The target is a TIR domain-containing protein from Flavobacterium arcticum, possibly a single domain of it. The site spans several helices and nearby loops, mixing hydrophobic side chains with charged ones. All structures and effects here are computed, and none is confirmed by experiment.

Target sequence: MDLIEGNKLKVFISYTVRDGEIDSHFLTKLNHQISEISTVYIDLIHNNSVNKQNRVVNELKKSDFIFLIRTEQTNNSKWVNKELSLARELNIPIVEFKHKELIKVGFQPIIKAIKHLNIKNNQRCS

Starting design, a 73-residue minibinder: MGWHEKRLVLLGRMKLTEEQMKKLREIINSEAARNMKKGAEEGDIIKFNLAYHLFYDKIDDLVDEVEKELAQQ

In silico complex, binder last:
């Protein structure tokens, strides 16, 4: 049984495809592993909107956290930089994960973070 | 208009050198541009979105190059 929809952590995944390290296969696997424990937005997979950037901005504004998956080209991505700038402007916390680490150990660091943050988020709701 | 499209519009207003114009033509005729068209025709959201990001990454790089050269004048 899933949690009530309003209690799931809303997570926006920020990443770049510039270096070819993060691709559709990686992101699809991530989505499958975390979508039962969070409301996840991954732009490559979920953006079926005609106005692509308006959808990104709206999903980011709804997010509890931004999870940045860092690669060598992350700092060169104007797309990522805009997402992080907006997150900071809106006081949405940013949690960083290294792509190289996720290759070694899988998505468990992300899964653990979601579960930990779900616990903290629910404790503040009372 | 989204941020990426604004960068493309900006590029169209700039005075490009012959070499910069050649690079722009290469981006327009790139595999990313072709895959964007194919993704749209097939209704393949993931193919379109990947090609869209790769295409605009190249546009961003060209804009940065042009801006850097103008700032050096």
């Amino acid at each position: 049984m899933d949690l009530i929809e309003g209690n799931k952590l809303k997570v926006f995944i920020s990443y770049t495809v510039r270096d070819g390290e993060i691709d559709s296969h990686f992101l699809t696997k991530l989505n499958h592993q975390i979508s039962e424990i969070s409301t996840v937005y991954i732009d490559l997979i979920h953006n079926n909107s005609v106005n692509k950037q308006n959808r990104v901005v709206n999903e980011l504004k709804k997010s509890d956290f931004i999870f940045l998956i860092r690669t060598e080209q992350t700092n060169n991505s104007k797309w990522v930089n805009k997402e992080l700038s907006l997150a900071r402007e809106l006081n949405i916390p940013i949690v960083e994960f290294k792509h190289k680490e996720l290759i070694k150990v899988g998505f468990q660091p992300i899964i653990k973070a979601i579960k930990h943050l779900n616990i903290k988020n629910n404790q503040r709701c009372s | 208009m989204g941020w990426h499209e604004k960068r493309l519009v900006l590029l169209g207003r700039m005075k490009l050198t012959e070499e910069q114009m050649k690079k722009l033509r290469e981006i327009i005729n790139s595999e990313a541009a072709r895959n964007m068209k194919k993704g749209a025709e097939e209704g393949d959201i993931i193919k379109f979105n990947l090609a869209y990001h790769l295409f605009y990454d190249k546009i961003d790089d060209l804009v940065d190059e042009v801006e850097k050269e103008l700032a050096q004048q």

The binder meets the site with its first and fourth helices. Each step mutates the reference, the best binder so far.

## Step 1: Position 52

Predicted binding with Y52R improves. In the fourth helix, the tyrosine rests on target W79, whereas the arginine forms a salt bridge with target D43 and lies against target K52. Binder W3 also gains packing on target Q53 and W79, and binder H53 on target Y15, so the benefit may extend beyond the charge pair. This becomes the reference.

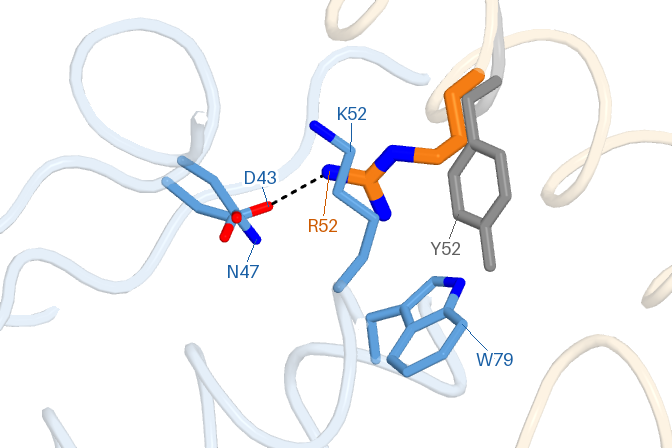
Y52R near target D43, K52 and W79, with the old side chain gray, the new one orange and target residues blue. Only one of the repeated predictions is pictured each time, with dashes for its possible hydrogen bonds; only those that persist from model to model count as bonds in the text.

## Step 2: Positions 3, 52 and 53

After W3Y, R52Y and H53N, the predicted affinity is much lower. In the first helix, Y3 makes a backbone hydrogen bond to target Q53 but lacks the tryptophan's packing on Q53, W79 and K82. Binder Y52 gives up the salt bridge, and N53 only grazes the target. Any of these losses could contribute.

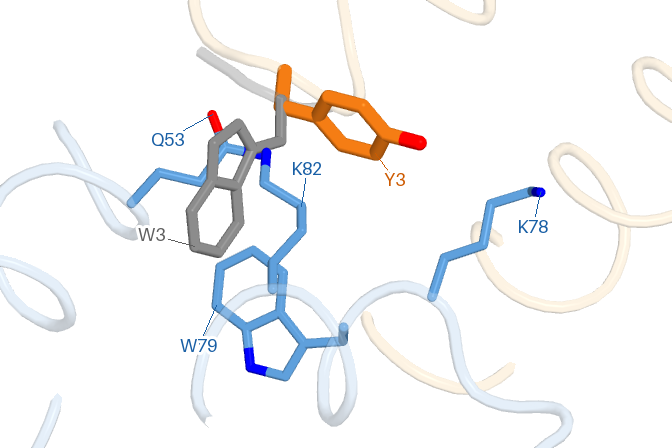
W3Y beside target Q53, K78, W79 and K82.

## Step 3: Positions 4, 50 and 53

Carrying H4W, L50Y and H53W, the binder is predicted to interact far more weakly than the reference. The larger rings all find target partners, but binder N49 loses its hydrogen bond to the target D43 backbone, and binder R52 its salt bridge. The added bulk may displace these polar contacts.

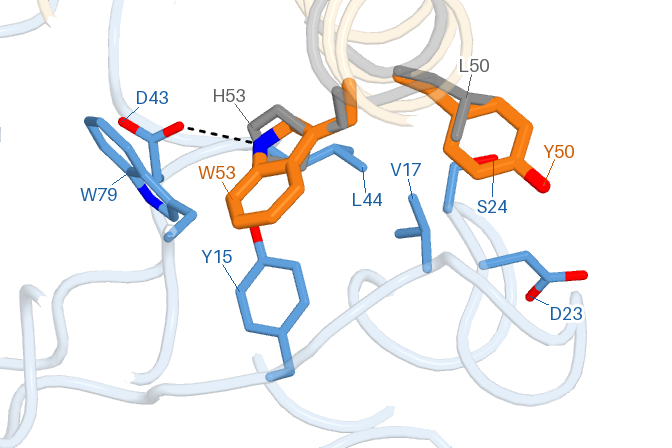
H53W and L50Y among target Y15, V17, D23, D43, L44 and W79.

## Step 4: Position 56

For Y56H, the computed binding verdict is neutral. Neither ring keeps steady contact with the target, which probably explains the tolerance. The reference retains Y56.

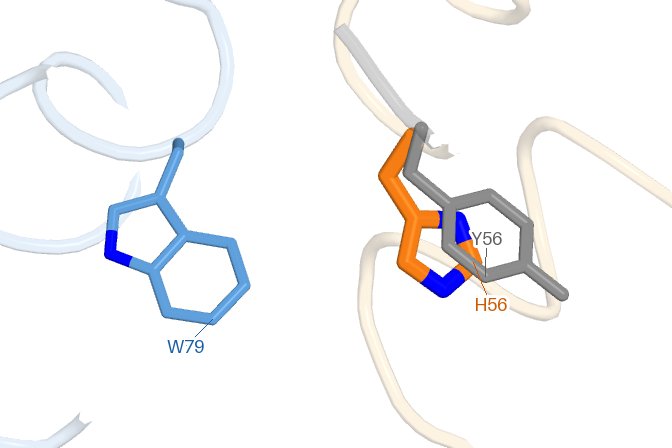
Y56H near target W79.

## Step 5: Positions 46, 50 and 52

Modelled binding with I46L, L50D and R52K worsens sharply, and the binder's placement becomes uncertain. In the reference, I46 and L50 cover the hydrophobic target residues V17, L44 and I45. Burying an aspartate there is a plausible cost, though it is not tested alone.

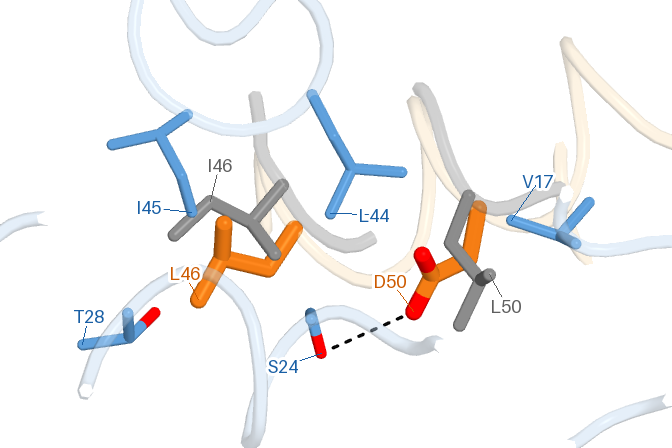
I46L and L50D by target V17, L44 and I45.

## Step 6: Positions 4, 54 and 61

After H4F, L54D and D61E, the expected affinity is far lower, with no reliable bound arrangement. The original residues touch target W79, V17 and R18, respectively. Aspartate is a poor substitute for leucine against a valine, but the other mutations may matter as much.

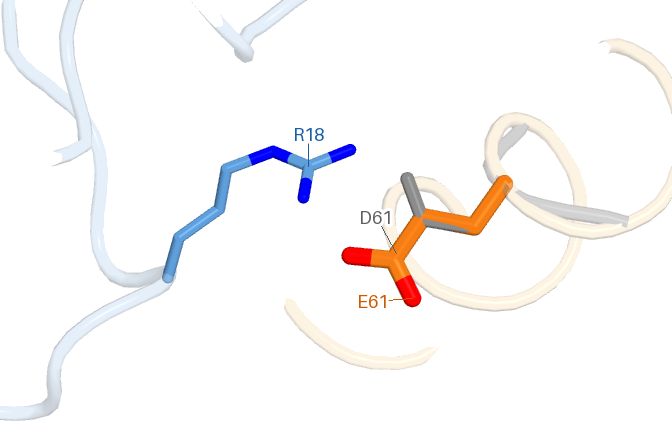
D61E near target R18, with the variant laid onto the earlier design's pose.

## Step 7: Position 60

With D60Y, the binder forms a weaker predicted interaction than the reference. The tyrosine still packs on target K78, but removes a negative charge beside that lysine. Contacts also shift elsewhere: binder W3 leaves target W79 and gains L86, while binder R52 trades its salt bridge for packing on W79.

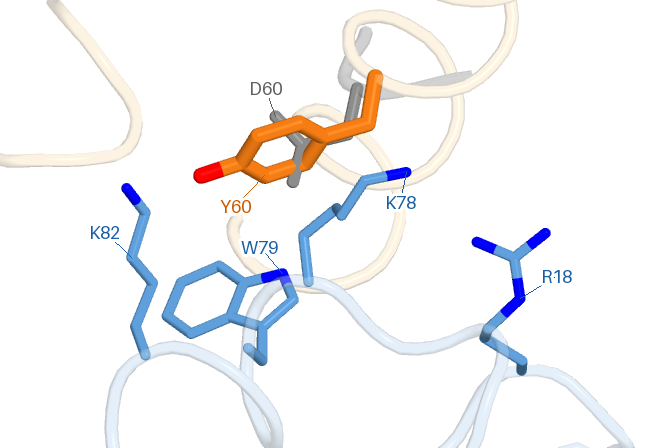
D60Y among target R18, K78, W79 and K82.

## Step 8: Positions 54, 60 and 64

Looking at L54Y, D60Y and D64E, the predicted binding verdict is strongly unfavorable, and no dependable pose emerges. D60Y is already costly alone. A bulkier ring against target V17, or a longer acid reaching for target K78, may add to the penalty.

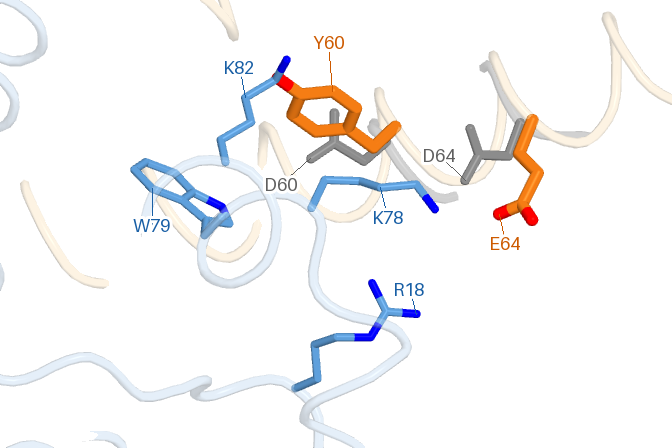
D60Y and D64E near target R18, K78, W79 and K82.

## Step 9: Positions 52, 53 and 61

Computed binding with R52N, H53S and D61H falls steeply. The mutations remove the side chains that form salt bridges with target D43 and R18, along with the ring lying on target Y15, V17 and L44. The resulting pose is too uncertain to show what replaces these contacts.

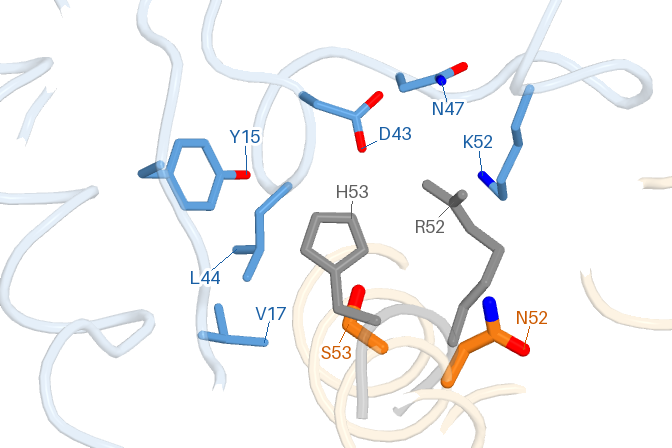
H53S and R52N by target Y15, V17, D43, L44 and K52.

## Step 10: Positions 52, 53 and 57

After R52Y, H53E and D57E, the modelled affinity is much lower. Binder E57 preserves the salt bridge to target R18, and E53 still hydrogen-bonds to target Y15. However, E53 puts a negative charge near target D43 just as the binder's arginine is removed, suggesting repulsion.

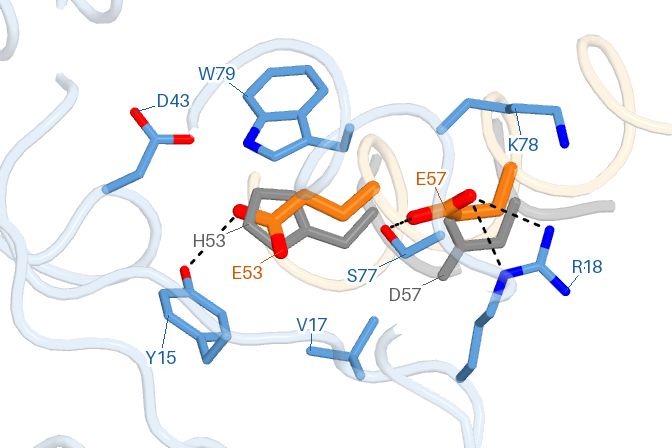
H53E and D57E among target Y15, R18, D43 and S77.

## Step 11: Positions 49, 52 and 56

Carrying N49D, R52S and Y56F, the binder has a far weaker predicted interaction than the reference and no well-defined placement. Binder N49 hydrogen-bonds to the backbone of target D43, L44 and N47. Aspartate cannot donate such bonds, a likely cost alongside the loss of the arginine.

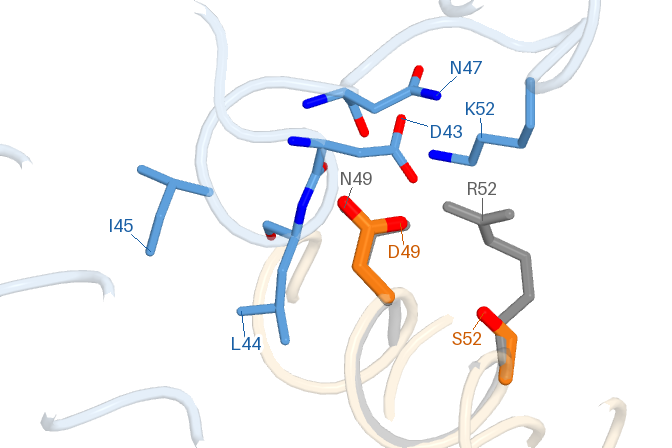
N49D and R52S near target D43, L44, N47 and K52, overlaid on the earlier design's pose.

## Step 12: Positions 45, 46 and 52

For I45M, I46V and R52E, the computed binding verdict is very unfavorable. Binder M45 extends its reach from target N48 to H46 and N47, but the smaller V46 loses target I45. Binder E52 cannot pair with target D43, and binder N49 loses its bond to that residue's backbone. The methionine's extra contacts apparently do not compensate.

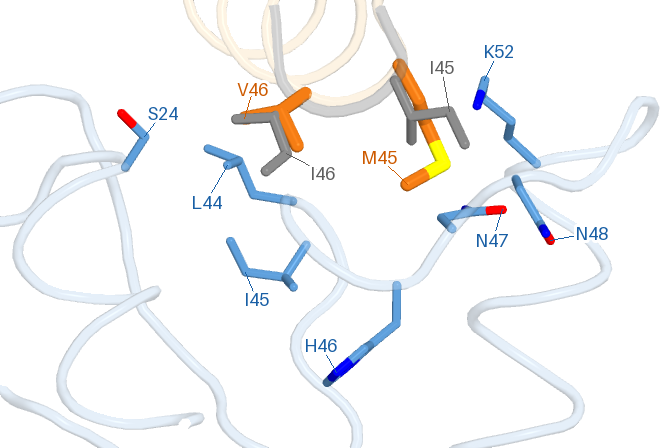
I45M and I46V beside target L44, I45, H46, N47 and N48.

## Step 13: Position 61

Predicted binding with D61E worsens greatly. The charge is unchanged, yet the salt bridge to target R18 dwindles to a glancing contact, and binder W3 loses packing on target Q53 and W79. Side-chain length appears to matter here, and this mutation could by itself account for step 6.

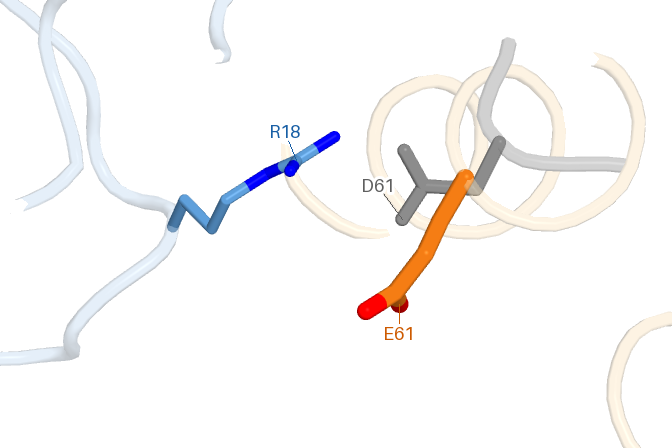
D61E beside target R18.

## Step 14: Positions 4, 38 and 57

After H4R, K38I and D57N, the predicted affinity is higher. Binder R4 maintains packing on target W79, while I38, in the third helix, has no steady target contact. Binder N57 still lies against target R18 but exchanges its salt bridge and backbone hydrogen bond there for a hydrogen bond to W79. Binder R7 gains packing on target K78.

The gain comes despite binder R52 losing its salt bridge and binder H53 its packing on target Y15. No mutation can be credited alone, and all three enter the reference.

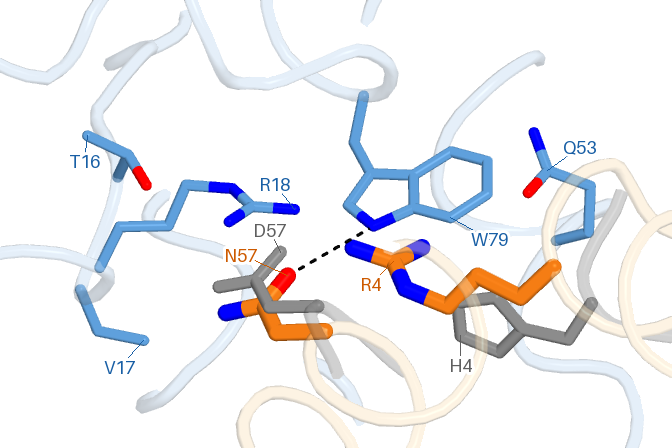
D57N and H4R near target V17, R18, Q53 and W79.

## Step 15: Positions 34, 48 and 70

Carrying R34I, F48Y and L70Q, the binder is predicted to interact more strongly than the reference. Binder Y48 packs on target K52 as the phenylalanine does, and the other positions stay clear of the target. The contacts do not explain the gain. All three mutations carry forward.

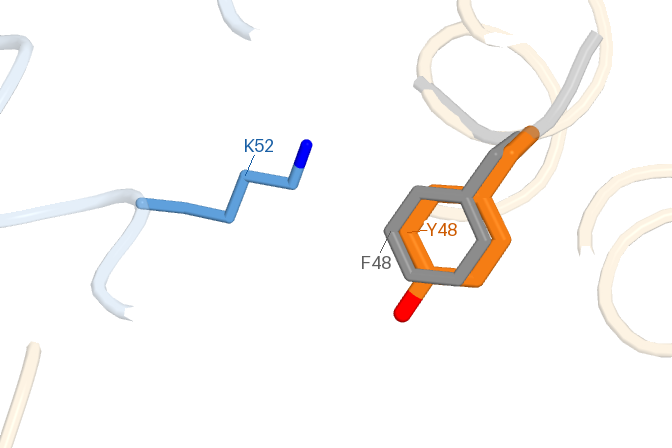
F48Y against target K52.

## Step 16: Positions 16, 31 and 64

Looking at L16K, E31P and D64K, the modelled binding verdict is strongly unfavorable, with the pose left unresolved. D64K puts a positive charge where an acid pairs with target K78. The other positions lie off the interface, though a proline in the third helix could disturb the binder's fold.

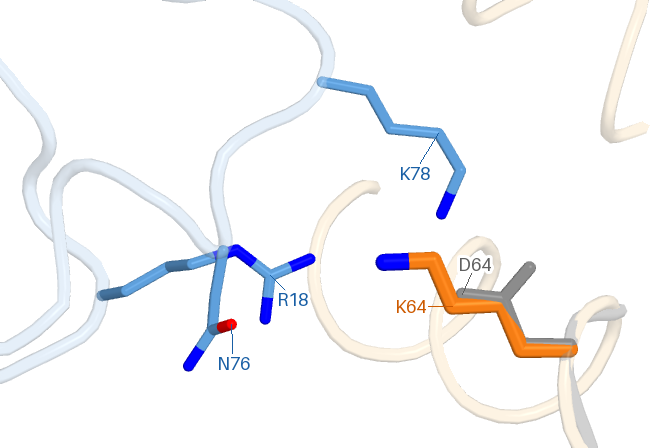
D64K near target R18, N76 and K78, superposed on the earlier design's pose.

## Step 17: Positions 4, 7 and 54

Expected binding with R4M, R7L and L54M drops sharply. None of the new side chains holds steady target contact, giving up packing on K78, W79 and V17. Binder W3 and N57 also lose target W79. Removing the like-charge pairing of binder R7 with target K78 is not enough to offset this, nor is the return of binder R52's salt bridge.

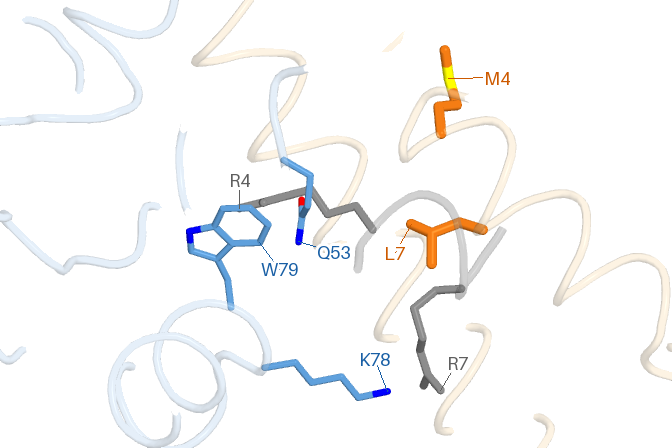
R7L and R4M by target Q53, K78 and W79.

## What the target asks of a binder

The best design comes from step 15 and carries H4R, R34I, K38I, F48Y, Y52R, D57N and L70Q. It has a confidently modelled interface and far better predicted binding than the start.

Final sequence: MGWREKRLVLLGRMKLTEEQMKKLREIINSEAAINMKIGAEEGDIIKYNLARHLFYNKIDDLVDEVEKEQAQQ

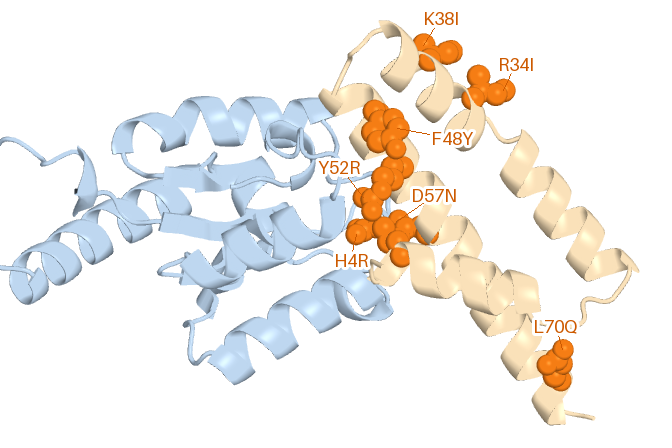
The final complex, with the target pale blue, the binder pale orange and side chains that differ from the start as orange spheres.

The predictions favor surrounding target W79 with binder W3, R4 and R7, plus a hydrogen bond from N57. They favor aliphatic side chains at binder 46, 50 and 54 over target V17, L44 and I45, and an aromatic ring at 48 against target K52. Binder N49 supplies hydrogen bonds to the target backbone, and H53 one to target D43. Arginine is preferred to tyrosine at binder 52, although its salt bridge appears dispensable. Aspartates at binder 60, 61 and 64 complement target R18 and K78.

The clearest changes to avoid are lengthening binder D61 to glutamate and replacing D60 with tyrosine. With less certainty, because the mutations come in groups, the predictions also disfavor acids on the hydrophobic patch or near target D43, bulkier rings at binder 50 and 53, and lysine at binder 64.